# Mutating a minibinder against a protein tyrosine phosphatase

The binder covers a surface of a protein tyrosine phosphatase made mostly of loops, where exposed aromatic side chains lie among charged and polar groups. It is a helical minibinder of 90 residues. All structures and binding effects described here are computed predictions, not measurements.

Target sequence: MKNFAVCFVCLGNICRSPTAEAVMRAQIDAAGLHEVIAVDSAGTGDWHVGEAPDARAQQAARRRGYDLSALRARQIAREDFERFDLLLAMDENNLRYLQQLCPAQQRSKVRLLMEFGTDARVREVADPYFGGAAGFEQVLDQCEDACRGLLAHMRGALAHA

Starting binder sequence: VSEELLRILREEGLTLEEAREILREYQREKGYEAISDEEMDEILEDFFRVIQRQAKKKGMSFEEYIERQLEINRNFDFLRRILRVLKRRR

Backbone model:
Amino acid sequence: MKNFAVCFVCLGNICRSPTAEAVMRAQIDAAGLHEVIAVDSAGTGDWHVGEAPDARAQQAARRRGYDLSALRARQIAREDFERFDLLLAMDENNLRYLQQLCPAQQRSKVRLLMEFGTDARVREVADPYFGGAAGFEQVLDQCEDACRGLLAHMRGALAHA
Amino acid sequence: VSEELLRILREEGLTLEEAREILREYQREKGYEAISDEEMDEILEDFFRVIQRQAKKKGMSFEEYIERQLEINRNFDFLRRILRVLKRRR
Repeated sequence: MKNFAVCFVCLGNICRSPTAEAVMRAQIDAAGLHEVIAVDSAGTGDWHVGEAPDARAQQAARRRGYDLSALRARQIAREDFERFDLLLAMDENNLRYLQQLCPAQQRSKVRLLMEFGTDARVREVADPYFGGAAGFEQVLDQCEDACRGLLAHMRGALAHA
Repeated sequence: VSEELLRILREEGLTLEEAREILREYQREKGYEAISDEEMDEILEDFFRVIQRQAKKKGMSFEEYIERQLEINRNFDFLRRILRVLKRRR
């Protein structure tokens, strides 16, 4: 039984959120916490449901040792606010969507991923889909940074439980 | 430019010039770095293919599917730009 669960959410669940999921899972495994922390990802839209991550995202992640190939896109659902302790939006549009779907008393579960990053001025992981390769590298950089902070947060929460 | 992209655009009532301009304007507004025409066409092909396939799977026209997605994600400006171009033609 997992003691803490997090879900990363972007628009399509093929670029940003599966990258964050894989990065977070690797950090959890390296910390020896795979039996206590659960990780998933989802999208706010439905047009990629059932698809593997974007080939460009997979290629960039693979160069850093992350394998996204088994992940499949799904759409966020209302039961996810019960199943997860945190839902982490990649950008302000994702955040707004989640806040509208989320029951009011659970709204504190919905936060921007970059809140856990080292640079307080950076609020979003920008959508790389419509640009070149640099965007996919930036997603990885931001996820690696923010997931380190998120892991520290979750360790704190687990210690006080 | 691929024949698949040209076929999709023809079926949905867009010219290649219109599709490229939609992407260029969107990239400019969002601050993406310039990329080659070949890279732009690959993005367009992938995006339009997915939308066309999903619209067919759900029994909707391309335009109807885009309208549905904008109801769900109101700030997806790329889709709004596509819809604006499609509606100009009547």

At the start, binder helices 2, 3 and 5 gather around target Phe130, while helices 3 and 4 flank target Trp47. The binder loop after helix 4 reaches target Leu11, Thr44 and Asn93. Each step is compared with the baseline, the best design up to that point.

## Step 1: Leu23 to Ile and Phe47 to Tyr

Following these mutations, the binder is predicted to bind about as tightly as the baseline. In helix 2, Ile23 rests against target Phe130 as leucine does. In helix 3, Tyr47 keeps the phenylalanine's contacts with target Tyr129 and Phe130, including a backbone hydrogen bond to Tyr129, and also reaches target Trp47. Both mutations preserve side-chain character, which may explain the tolerance. Neither is kept.

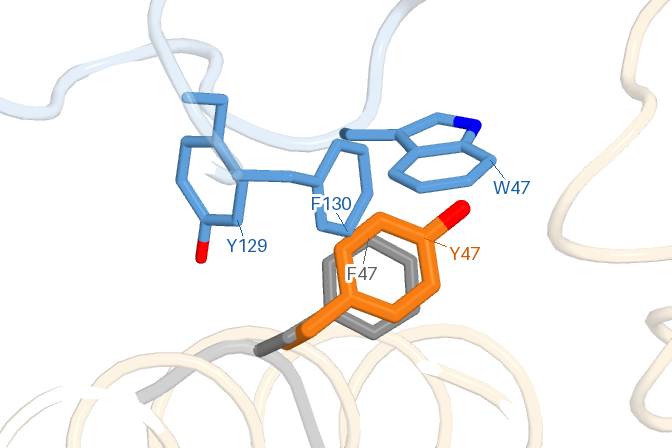
Binder Phe47 to Tyr beside target Trp47, Tyr129 and Phe130, with the old side chain gray, the new one orange and target residues blue. These views use one predicted model apiece and draw its polar contacts as dashes; a bond that most other predictions lack is treated as absent in the text.

## Step 2: Arg53 to Tyr

In summary, Arg53 to Tyr is a neutral change in predicted binding. The arginine in helix 3 forms a salt bridge with target Glu51, whereas tyrosine finds no stable partner. The bridge appears to contribute little, as is common for charge pairs exposed to water. Arg53 stays.

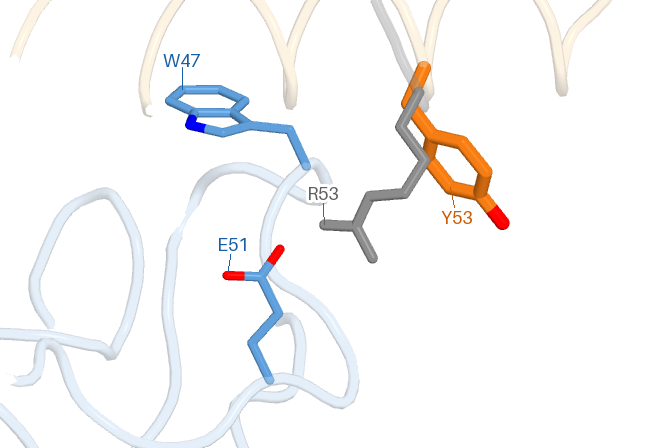
Binder Arg53 to Tyr, with target Trp47 and Glu51.

## Step 3: Ile43 to Lys

What Ile43 to Lys does is sharply reduce predicted binding. The isoleucine in helix 3 lies against target Tyr129 and Phe130. Lysine retains the Phe130 contact and hydrogen bonds to the backbone of target Gly131, but loses Tyr129 and brings a positive charge close to target Arg56. Binder Phe76 also leaves Phe130. Repulsion and poorer nonpolar packing probably outweigh the new bond, and the mutation is dropped.

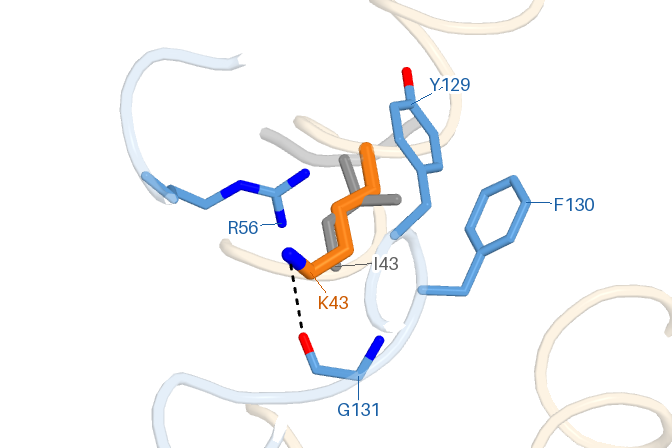
Binder Ile43 to Lys, with target Arg56, Tyr129, Phe130 and Gly131.

## Step 4: Ile72 to Val

With Ile72 changed to Val, the binder's modelled hold is neither tighter nor looser. Both side chains contact target Tyr97 from helix 4, so the extra carbon of isoleucine seems unnecessary. The baseline stands.

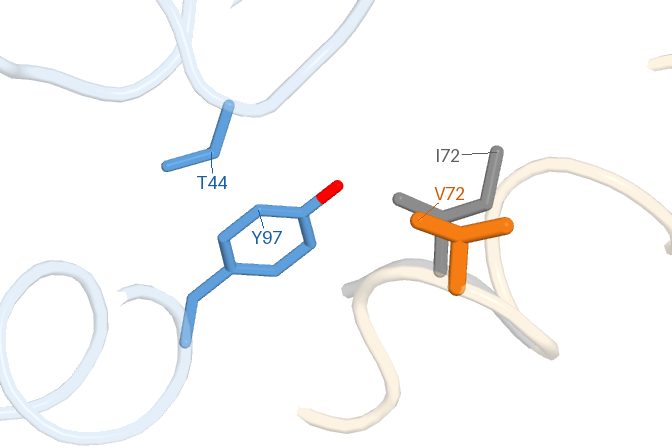
Binder Ile72 to Val, with target Thr44 and Tyr97.

## Step 5: Tyr32 to Gln and Phe78 to Met

This variant is expected to bind more tightly than the baseline. Binder Tyr32, in a loop, hydrogen bonds to the backbone of target Asp127 and lies against target Phe130 and Gly131. Glutamine loses the bond and only grazes those two residues. In helix 5, Met78 keeps the phenylalanine's contact with Phe130.

Elsewhere, binder Phe47 and Tyr65 gain contacts with target Trp47, while binder Gln54, Tyr65 and Asn73 lose hydrogen bonds. Flexible methionine may fit Phe130 better, but the contacts do not clearly explain the gain, and neither mutation can be credited alone. Both enter the baseline.

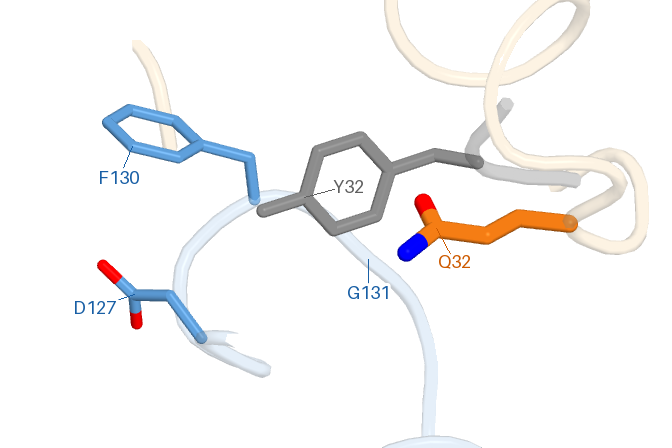
Binder Tyr32 to Gln, with target Asp127, Phe130 and Gly131.

## Step 6: Asn75 to Gly

After Asn75 is replaced by Gly, predicted binding is about as tight as before. In the new baseline, this loop asparagine only brushes target Asn93 and Arg96. Glycine hydrogen bonds to Asn93 through its backbone, suggesting that the side chain is dispensable. The mutation is not adopted.

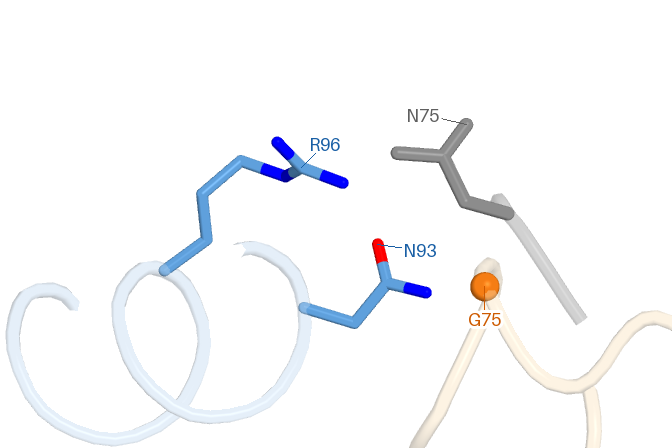
Binder Asn75 to Gly, with target Asn93 and Arg96.

## Step 7: Ile72 to Val

On the updated baseline, Ile72 to Val amounts to a neutral change in computed binding. Valine again preserves the contact with target Tyr97, consistent with a site that tolerates a smaller nonpolar group. Ile72 is retained.

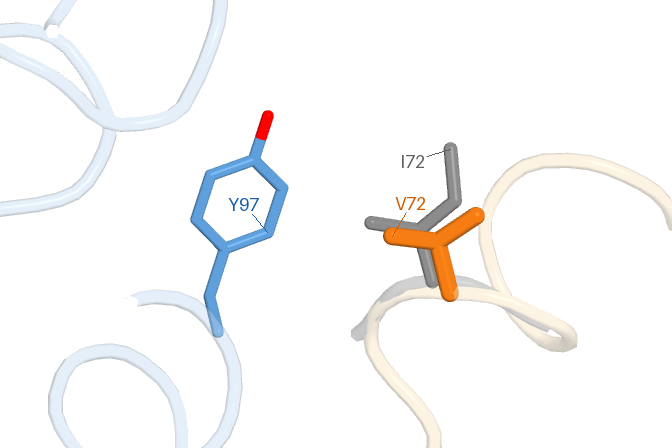
Binder Ile72 to Val, with target Tyr97.

## Step 8: Phe47 to Arg

Phe47 to Arg greatly reduces predicted binding. Like phenylalanine, arginine touches target Trp47, Tyr129 and Phe130, but the backbone hydrogen bond to Tyr129 disappears, and binder Ile43 also loses contact with that residue. New hydrogen bonds from binder Gln54, Gln69 and Asn75 do not compensate. Since tyrosine is tolerated here in step 1, this aromatic cluster probably favors an uncharged ring over a charge that is costly to bury. Phe47 stays.

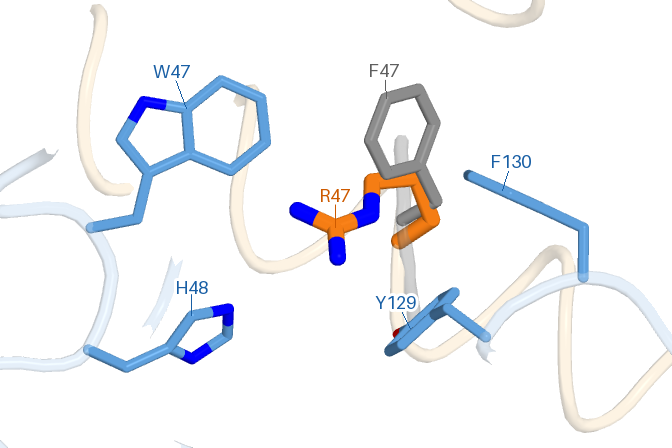
Binder Phe47 to Arg, with target Trp47, His48, Tyr129 and Phe130.

## Step 9: Gln32 to Lys

Changing Gln32 to Lys leaves the predicted grip on the target much the same. Where glutamine skims target Phe130 and Gly131, lysine restores a hydrogen bond to the backbone of target Asp127. Binder Glu33 also gains contact with target Ala134. The Asp127 bond, formed by the original tyrosine too, thus seems to be worth little. Gln32 remains.

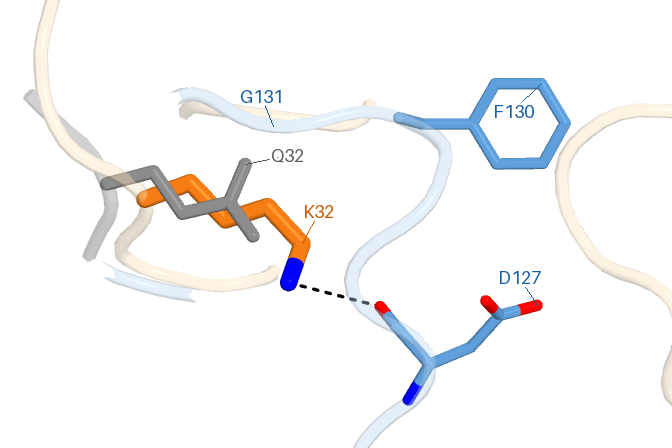
Binder Gln32 to Lys, with target Asp127, Phe130 and Gly131.

## Step 10: Tyr26 to Ser

The Tyr26 to Ser variant is expected to bind about as well as the baseline. Tyrosine leans on target Phe130 from helix 2, while the much shorter serine makes no lasting target contact. The other binder side chains around Phe130 may be enough to cover it. The baseline is unchanged.

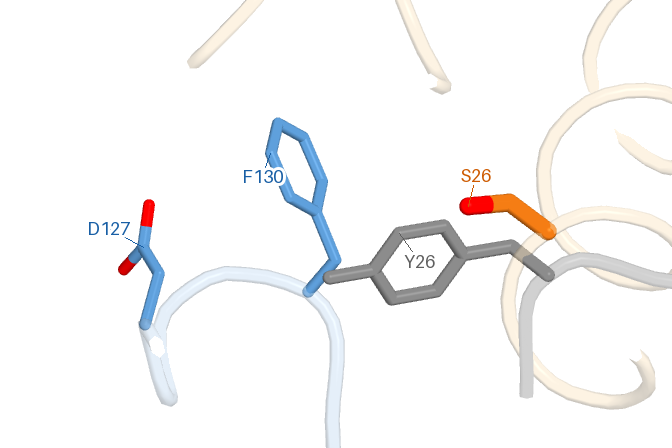
Binder Tyr26 to Ser, with target Asp127 and Phe130.

## Step 11: Phe76 to Leu

Following Phe76 to Leu, the binder is predicted to hold the target about as tightly as the baseline does. This loop phenylalanine spans target Leu11, Trp47 and Phe130. Leucine keeps Leu11 and Trp47 but no longer reaches Phe130, while binder Gln54, Gln69 and Asn75 gain hydrogen bonds. A nonpolar side chain without a ring appears sufficient, although those bonds may offset some loss. Phe76 is retained.

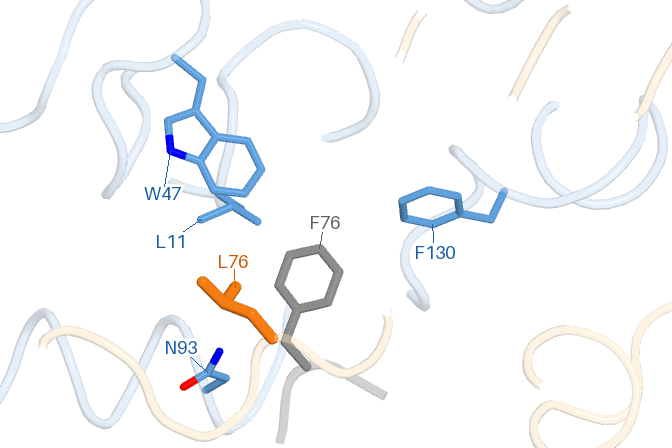
Binder Phe76 to Leu, with target Leu11, Trp47, Asn93 and Phe130.

## Step 12: Gln27 to His and Ile43 to Gly

Taken together, these mutations are a large setback for predicted binding. In helix 2, His27 keeps the glutamine's hydrogen bond to the backbone of target Phe130. Gly43 has almost none of the isoleucine's contact with target Tyr129 and Phe130. The binder shifts on the target, and its Tyr26 and Phe76 both leave Phe130.

Glycine removes nonpolar bulk and tends to destabilize helices, making it the likelier cause, in line with step 3. A contribution from His27 cannot be excluded. Both are discarded.

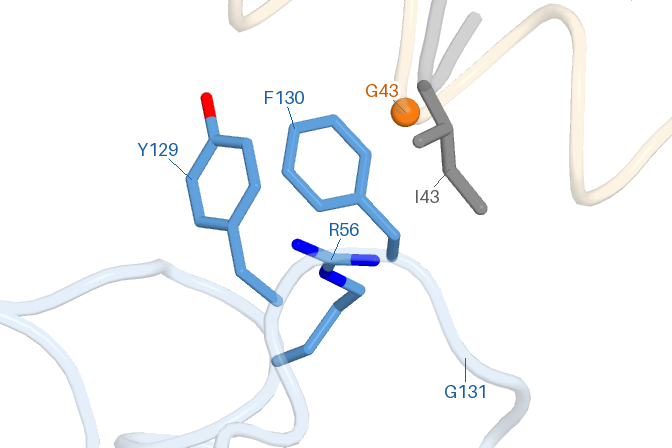
Binder Ile43 to Gly, with target Arg56, Tyr129, Phe130 and Gly131.

## Step 13: Gln27 to Arg and Gln69 to His

The effect of this pair is to reduce computed binding sharply. Arg27 preserves the hydrogen bond to the backbone of target Phe130 and adds contact with target Gly131. In helix 4, His69 lies against target Trp47 as glutamine does and adds a hydrogen bond to it. However, binder Ile43 loses target Tyr129, and binder Ile51 loses Trp47. The larger side chains may disturb neighboring packing, but the contacts do not establish the cause or the mutation responsible. Neither is kept.

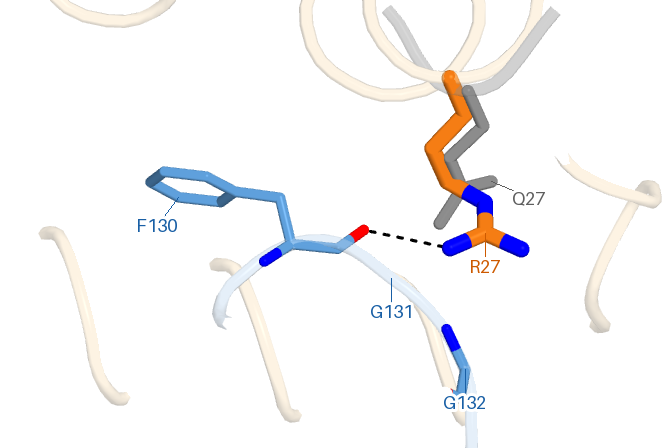
Binder Gln27 to Arg, with target Phe130, Gly131 and Gly132.

## Step 14: Asn73 to His

With Asn73 changed to His, the modelled hold on the target is tighter. In the baseline, this loop asparagine makes only glancing contact with target Leu11 and Asn93. Histidine settles against target Leu11, Thr44, Trp47 and Tyr97. Its flat, partly polar ring plausibly fills a recess of mixed character that asparagine leaves open.

Binder Gln54 and Asn75 gain hydrogen bonds, while binder Phe47 and Ile51 lose contact with Trp47. Those bonds also appear in neutral and weaker variants, so the ring's packing is the better explanation. His73 joins the baseline.

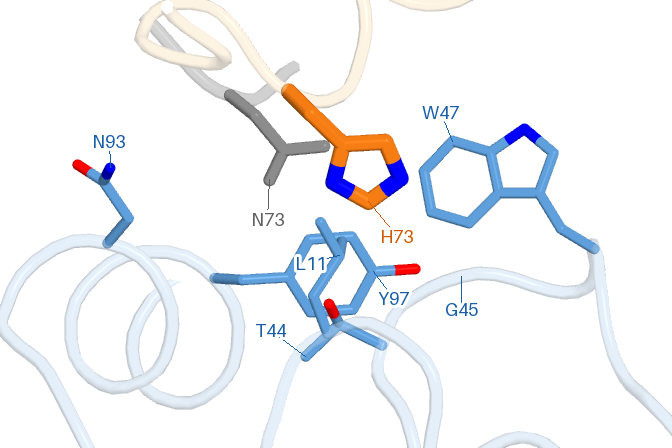
Binder Asn73 to His, with target Leu11, Thr44, Gly45, Trp47, Asn93 and Tyr97.

## Step 15: Ile72 to Thr

The Ile72 to Thr variant is predicted to bind as well as the baseline. Isoleucine now makes only slight contact with target Tyr97, as does threonine, and binder His73 gains a hydrogen bond to target Thr44. Tolerance of both valine and polar threonine suggests that position 72 is peripheral. The mutation is not carried forward.

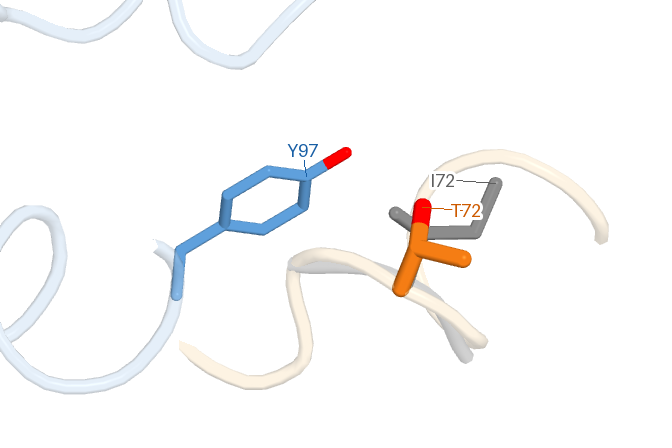
Binder Ile72 to Thr, with target Tyr97.

## The resulting design

The best design is that of step 14, carrying Tyr32 to Gln, Asn73 to His and Phe78 to Met. It is predicted to bind more tightly than the starting binder, and its interface is modelled with confidence.

Final binder sequence: VSEELLRILREEGLTLEEAREILREYQREKGQEAISDEEMDEILEDFFRVIQRQAKKKGMSFEEYIERQLEIHRNFDMLRRILRVLKRRR

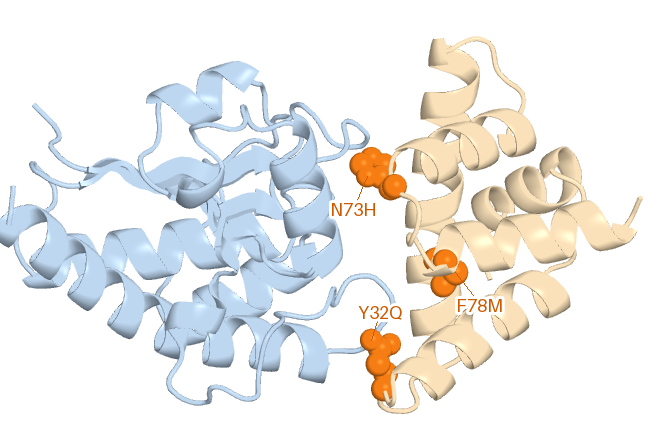
The final complex, with the target pale blue, the binder pale orange and side chains that differ from the start as orange spheres.

## What the target favors

The predictions favor close packing around two target patches. At Tyr129 and Phe130, binder position 43 calls for a nonpolar side chain such as isoleucine, and position 47 for an uncharged aromatic ring. Binder Leu23 and Met78 add to the cover, with Gln27 hydrogen bonding to the target backbone. At target Leu11, Thr44, Trp47 and Tyr97, histidine is preferred to asparagine at binder position 73, alongside phenylalanine or leucine at 76.

Binder positions 26, 53, 72 and 75 tolerate the replacements tried, and position 32 accepts glutamine or lysine. Added hydrogen bonds alone are a poor guide to predicted affinity. The predictions argue against positive charge at 43 or 47, against Gly43 combined with His27, and against Arg27 combined with His69.